User: The target is a pyridoxamine 5'-phosphate oxidase N-terminal domain-containing protein from the TACK group.

Target sequence: MIEFTRGEEEFLQSIEEARIATSHADIPHVKPVSFIYHDNIIFIATDYQTRTFKNIKINPKASVAIDVYESGKHRAICIQGKVKIIEEGQEFMQMYKMFENKFTWVRNEPWKENEAPFLKIITTNKTSWGLK

Starting minibinder: SKEEEIKKLVDEAFDKVLKIEKEKDKLSIIKIRNYFIMLEVDLLTLFRKSGGSPKVIKSLEDVQKKIREEAEGKEGEEVVKAIKKVFYEALKNN

Modelled complex:
């Protein structure tokens, strides 16, 4: 398993949005998503109707970019990984509670098992800059 | 009782969490919050499967809201203490 450095973990914990890239039939798709980092894993909330989910279901590979440009500083991490879909069970409930705790929009628009999935991204390659 | 056994496990987890805080300030607090979220789900699963107190189950379901209220404006070890206080209050047998 690829591990994240302390500076990378601090950065990932401080940011709420990522850009996820997926593909099918050589057609790339990218969109902004809410995410959580926990214990070397990236979790993303999405919906069944999205191109992101449709791509992942056929081709369970994703890339994720998170960056902040601030006062001439650029801090970024780019991640490639394999995707597992989490729809129900104890793992779903753990992710749901983490998202509910972090994001007001989750608390305002709750959902149940099998109503929307989480994507669990297990990192296979990463590159970062501006992080310790 | 099962509730007393669960409280002992919670205390052991809190002691491990406190050690993490001593080593890594801001990052440790974020990790600690995530570990307590996982603990909440584990406790709920255990209580529901083992026939635990319905009052404790309802209290555990509200833990994250109460933690947000109790920890507002606090930092470092004070956040950990607030989390622990909320968990102990949720586990009380009424």
């Amino acid at each position: 398993m690829i591990e994240f450095t302390r500076g990378e973990e601090e950065f990932l914990q401080s940011i709420e949005e990522a850009r996820i890239a997926t593909s099918h039939a050589d057609i790339p798709h990218v969109k902004p998503v809410s995410f959580i980092y926990h214990d070397n894993i990236i979790f993303i909330a999405t919906d069944y109707q999205t191109r992101t989910f449709k791509n992942i279901k056929i081709n369970p590979k994703a890339s994720v970019a998170i960056d902040v440009y601030e006062s001439g500083k650029h801090r970024a991490i780019c991640i490639q990984g394999k995707v597992k879909i989490i729809e129900e069970g104890q793992e779903f409930m753990q992710m749901y509670k983490m998202f509910e705790n972090k994001f007001t929009w989750v608390r305002n628009e709750p959902w149940k098992e099998n109503e929307a999935p989480f994507l669990k991204i297990i990192t296979t390659n990463k590159t970062s800059w501006g992080l310790k | 009782s099962k509730e007393e056994e669960i409280k002992k496990l919670v205390d052991e987890a809190f002691d491990k969490v406190l050690k993490i805080e001593k080593e890594k300030d801001k990052l440790s607090i974020i990790k600690i919050r995530n570990y307590f979220i996982m603990l909440e789900v584990d406790l709920l699963t255990l209580f529901r499967k083992s026939g635990g107190s319905p009052k404790v189950i309802k209290s555990l379901e509200d833990v994250q809201k109460k933690i947000r209220e109790e920890a507002e404006g606090k930092e470092g070890e004070e956040v950990v203490k607030a989390i622990k206080k909320v968990f102990y209050e949720a586990l009380k047998n009424n």

Reply: Every structure and binding outcome discussed here is a computational prediction, not a measurement.

User: What does swapping V to I at position 41 of the binder do?

Reply: It is predicted to weaken binding, so the starting sequence remains the working design. V41, in the binder's second helix, nestles against the target's M93, Q94 and K97. With isoleucine, no reliable complex emerges, which suggests there is little room for an extra carbon.

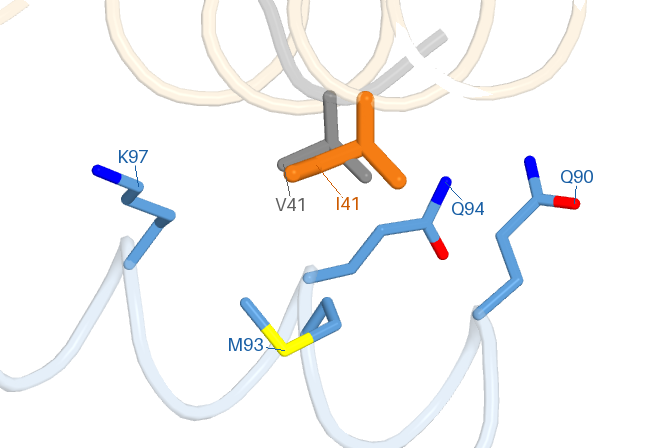
V to I at position 41 beside target Q90, M93, Q94 and K97, with the old side chain gray, the new one orange and target residues blue. These views use one predicted model apiece and draw its polar contacts as dashes; a bond that most other predictions lack is treated as absent in the text.

User: What about E to I at position 23, S to D at position 28 and E to K at position 72 together?

Reply: This variant is predicted to strengthen binding greatly and becomes the working design. In the second helix, S28 has no stable partner, whereas D28 forms a salt bridge with the target's R6. In the loops, position 23 loses a faint contact with that arginine, and position 72 stays off the interface. The binder's R68 also gains a hydrogen bond to target N101. The new charge pair is a plausible cause, but no swap is tested alone.

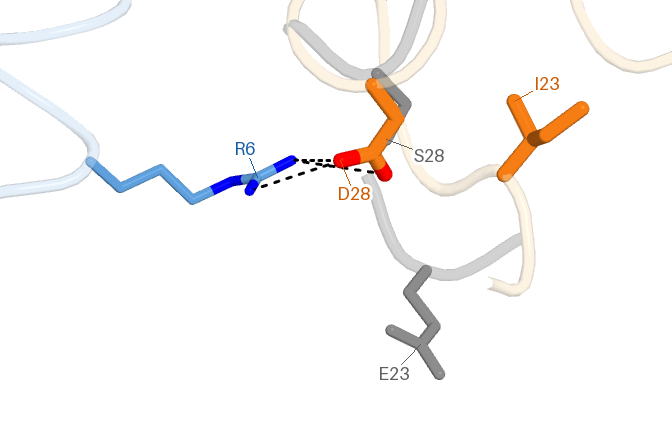
S to D at position 28 and E to I at position 23, with target R6.

User: And D to F at position 42?

Reply: The swap is predicted to weaken binding sharply. D42, in the second helix, hydrogen bonds to the target's Q90 and Q94. Phenylalanine has no polar group to offer these glutamines, which may be why the binder's placement becomes uncertain.

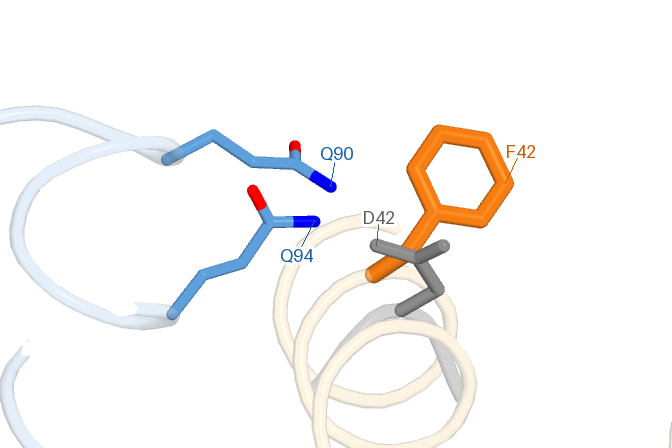
D to F at position 42, with target Q90 and Q94.

User: How does K to A at position 31 fare?

Reply: Binding is predicted to weaken greatly. K31, in the second helix, forms a salt bridge with the target's E9 while lying near the like-charged R6. Alanine yields no dependable complex, so the bridge probably outweighs any repulsion.

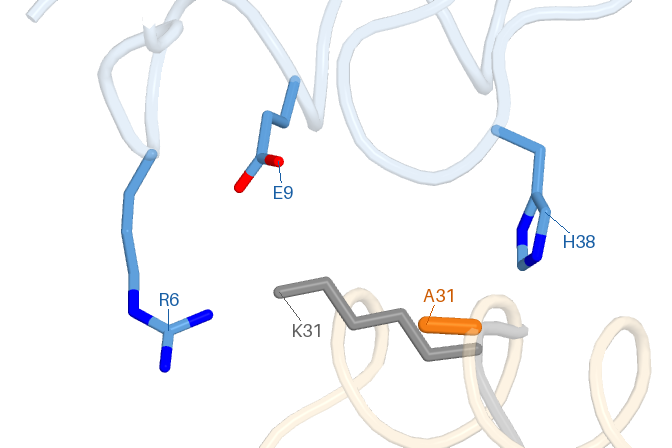
K to A at position 31, with target R6, E9 and H38.

User: What happens with I to M at position 67?

Reply: It is predicted to weaken binding substantially. I67, in the third helix, has no lasting contact with the target, yet methionine leaves the binding arrangement unresolved. The contacts don't explain this, though the binder's own packing might be disturbed.

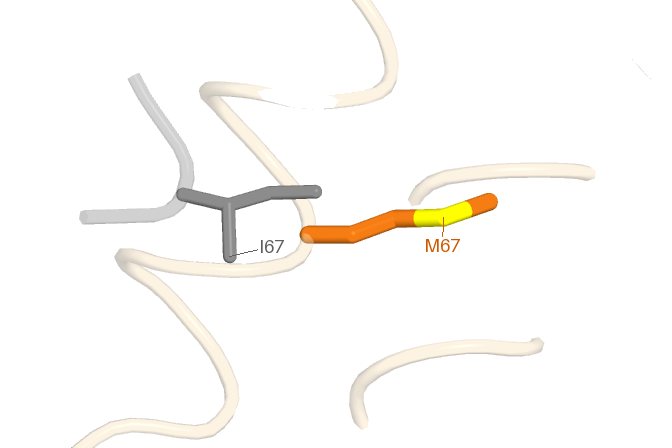
I to M at position 67, with no target residue close enough to show.

User: And S to N at position 53?

Reply: Asparagine there is predicted to weaken binding. Neither residue engages the target from this loop. The binder's R68 no longer sits near target R107, but separating like charges should help, so the cause is unclear.

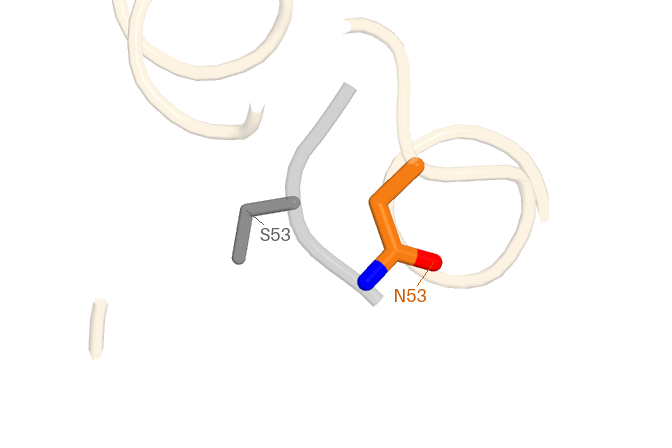
S to N at position 53, with the old binder overlaid on the new pose.

User: What does R to A at position 33 do?

Reply: This swap is predicted to weaken binding severely. R33, in the second helix, only grazes the target's N101, and alanine loses that contact. The binder's R68 also loses its hydrogen bond to N101 and its proximity to target R107, so R33 may help position this edge of the interface.

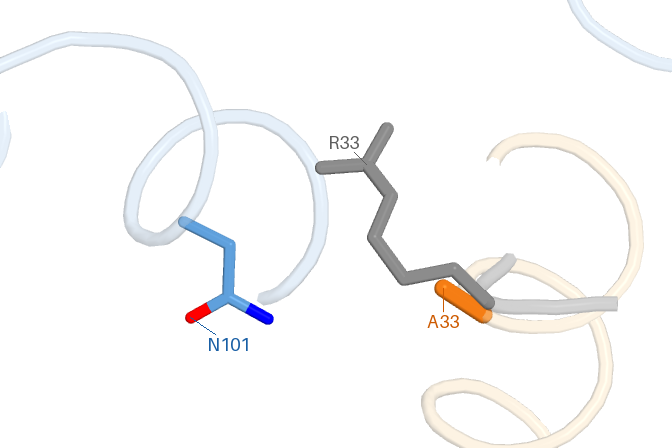
R to A at position 33, with target N101.

User: How about Q to L at position 64?

Reply: Binding is predicted to weaken by a wide margin. Q64, in the third helix, brushes the target's K97 and N101, and the leucine variant cannot be placed reliably. A polar amide may suit those neighbors better than a hydrocarbon.

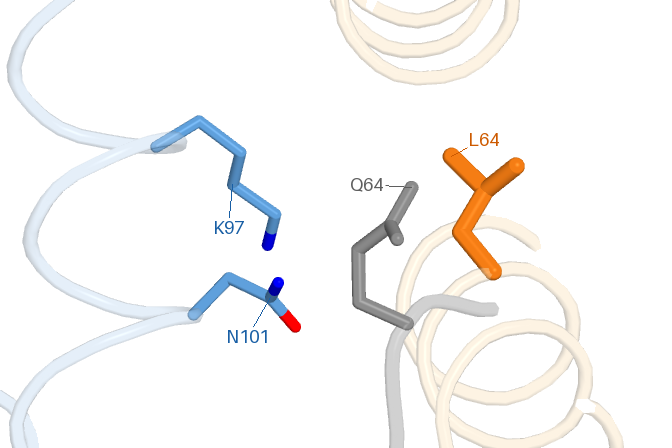
Q to L at position 64, overlaid on the earlier pose, with target K97 and N101.

User: And E to K at position 75?

Reply: The charge reversal is predicted to weaken binding. This loop position has no steady target partner before or after, but the binder's M38 loses its packing against target M98, suggesting an indirect effect.

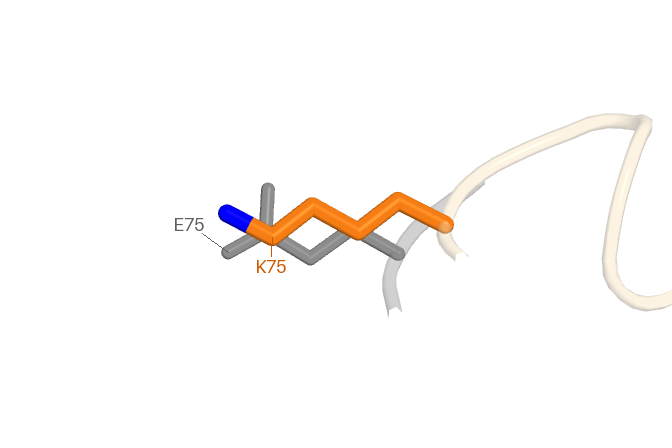
E to K at position 75, with no target residue in range.

User: What if K to G at position 22, D to F at position 42 and L to F at position 43 are combined?

Reply: Together they are predicted to weaken binding greatly. The binder's K22, in a loop, and L43, in the second helix, make no stable target contacts, while D42 bonds to target Q90 and Q94. No trustworthy complex results. F42 is already damaging alone, so the other swaps cannot be judged.

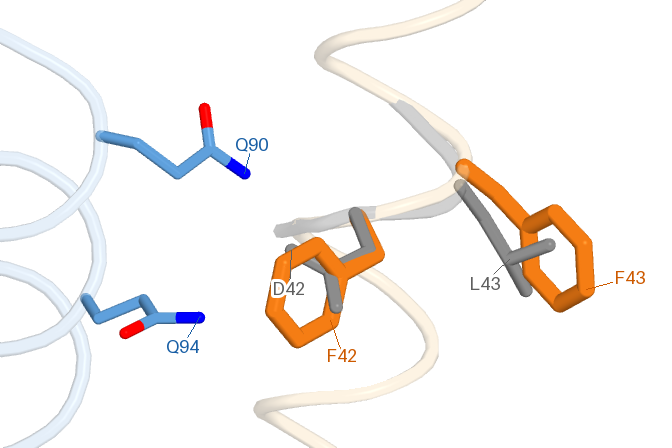
D to F at position 42 and L to F at position 43, overlaid on the earlier pose, with target Q90 and Q94.

User: What about D to P at position 42?

Reply: Proline is predicted to weaken binding sharply. It cannot replace aspartate's hydrogen bonds to target Q90 and Q94, and the binder finds no clear position. It may also distort the second helix, since it lacks a backbone amide hydrogen.

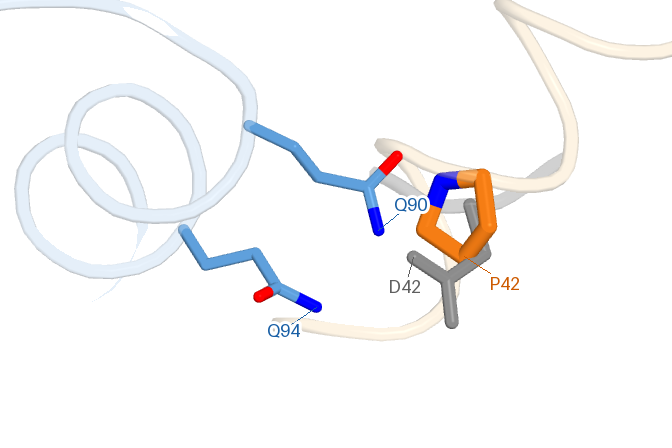
D to P at position 42, with target Q90 and Q94.

User: And E to Y at position 40?

Reply: This variant is predicted to weaken binding greatly. E40, in the second helix, forms a salt bridge with the target's K97. With neutral tyrosine the complex becomes uncertain, plausibly because that attraction is gone.

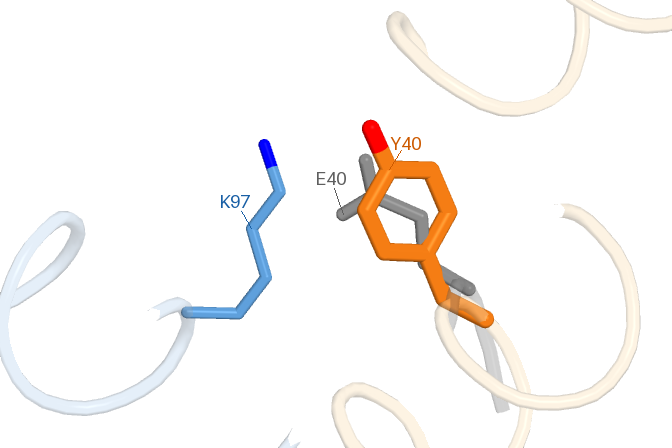
E to Y at position 40, with target K97.

User: How does M to N at position 38 turn out?

Reply: It is predicted to weaken binding severely. The binder's M38 reaches from the second helix to rest against the target's H38, Q94 and M98. Short, polar asparagine probably cannot fill that space, and no convincing complex forms.

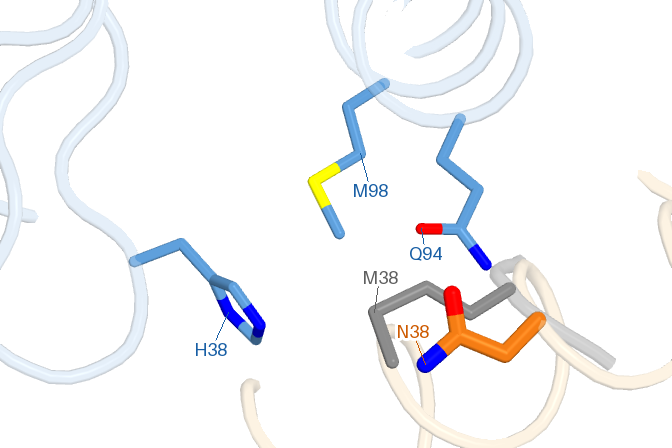
M to N at position 38, overlaid on the earlier pose, with target H38, Q94 and M98.

User: What does R to P at position 68 do?

Reply: Binding is predicted to weaken. R68, in the third helix, hydrogen bonds to target N101 and lies near target R107, while proline contacts neither. The binder's Y35 gains a hydrogen bond to target D39, apparently too little to offset the lost bond or possible helix strain.

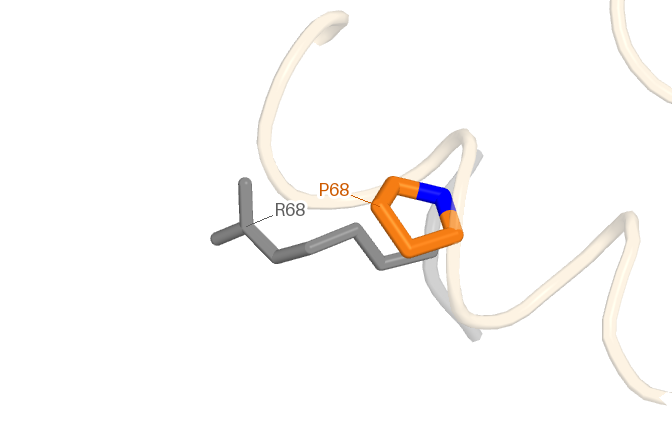
R to P at position 68, with the old binder overlaid on the new pose.

User: And R to D at position 33?

Reply: Aspartate is predicted to weaken binding greatly. The light contact between R33 and target N101 gives way to an unresolved complex. Since alanine also fares badly, arginine's length or positive charge seems to matter more than that contact suggests.

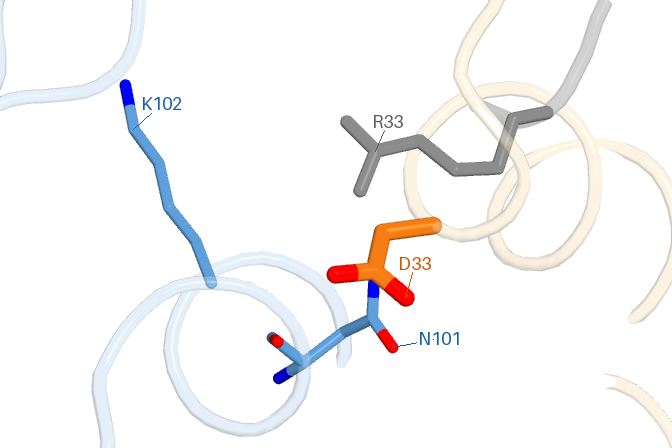
R to D at position 33, overlaid on the earlier pose, with target N101 and K102.

User: How about L to E at position 91?

Reply: This swap is predicted to strengthen binding and joins the working design. L91, in the fourth helix, has no stable target contact, whereas glutamate just reaches target Q94. The binder's Y35 now leans on and hydrogen bonds to target D39, which may account for the gain. Meanwhile, binder K7 approaches the like-charged target K97, and binder R68 leaves target N101 and R107.

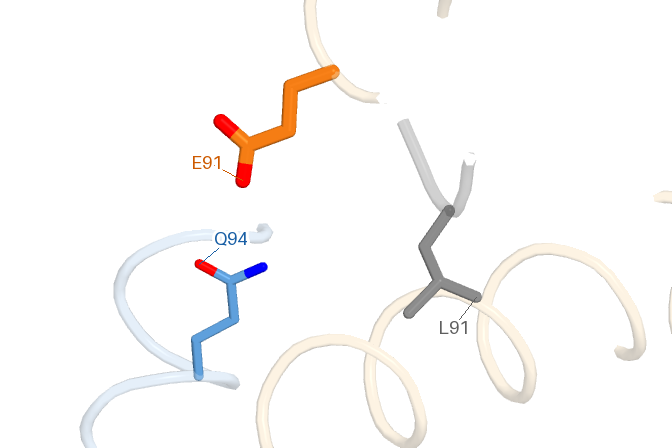
L to E at position 91, with target Q94 and the old binder overlaid on the new pose.

User: What happens with D to Y at position 42?

Reply: Tyrosine is predicted to strengthen binding and is kept. It trades aspartate's hydrogen bonds to target Q90 and Q94 for packing against Q90. Target Q94 now hydrogen bonds with the binder's E91 and, through a backbone bond, with M38, while binder K84 forms a salt bridge with target D39. The binder's K7 moves away from target K97, and its T45 loses a hydrogen bond to Q90.

Tyrosine's hydroxyl may make a ring tolerable among these glutamines where phenylalanine is not. However, phenylalanine is tested only without E91, so the background could also matter.

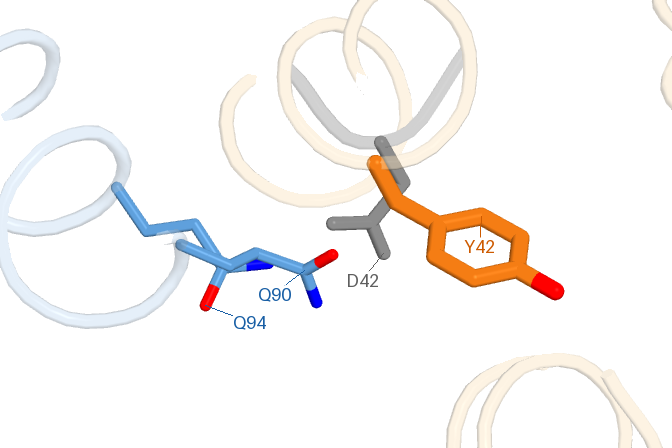
D to Y at position 42, with target Q90 and Q94.

User: Which design comes out best overall?

Reply: The working design carrying I23, D28, Y42, K72 and E91 does. Together, these swaps are predicted to strengthen binding greatly over the start, and the interface is modelled with confidence.

Final sequence: SKEEEIKKLVDEAFDKVLKIEKIKDKLDIIKIRNYFIMLEVYLLTLFRKSGGSPKVIKSLEDVQKKIREEAKGKEGEEVVKAIKKVFYEAEKNN

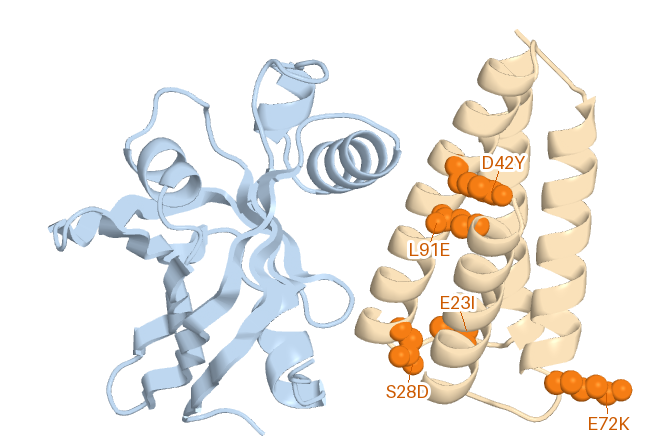
The whole final complex, with the target pale blue, the binder pale orange and side chains that differ from the start as orange spheres.

User: What does this target want from a binder?

Reply: The predictions favor a second helix with a closely fitting hydrophobic center, where the binder's I37, M38 and V41 meet the target helix running through M93, Q94, K97 and M98. Complementary charges flank it, with an acid at binder position 28 for target R6 and a lysine at 31 for target E9. Tyrosine at 42 with glutamate at 91 suits target Q90 and Q94, while binder Y35, K84 and Y88 provide polar partners for target D39.

They also favor keeping the binder's R33, E40, Q64 and I67, although none is among the final interface's main contacts. They disfavor a short polar residue at 38, isoleucine at 41, alanine at 31, proline at 42 or 68 and, at least without E91, phenylalanine at 42.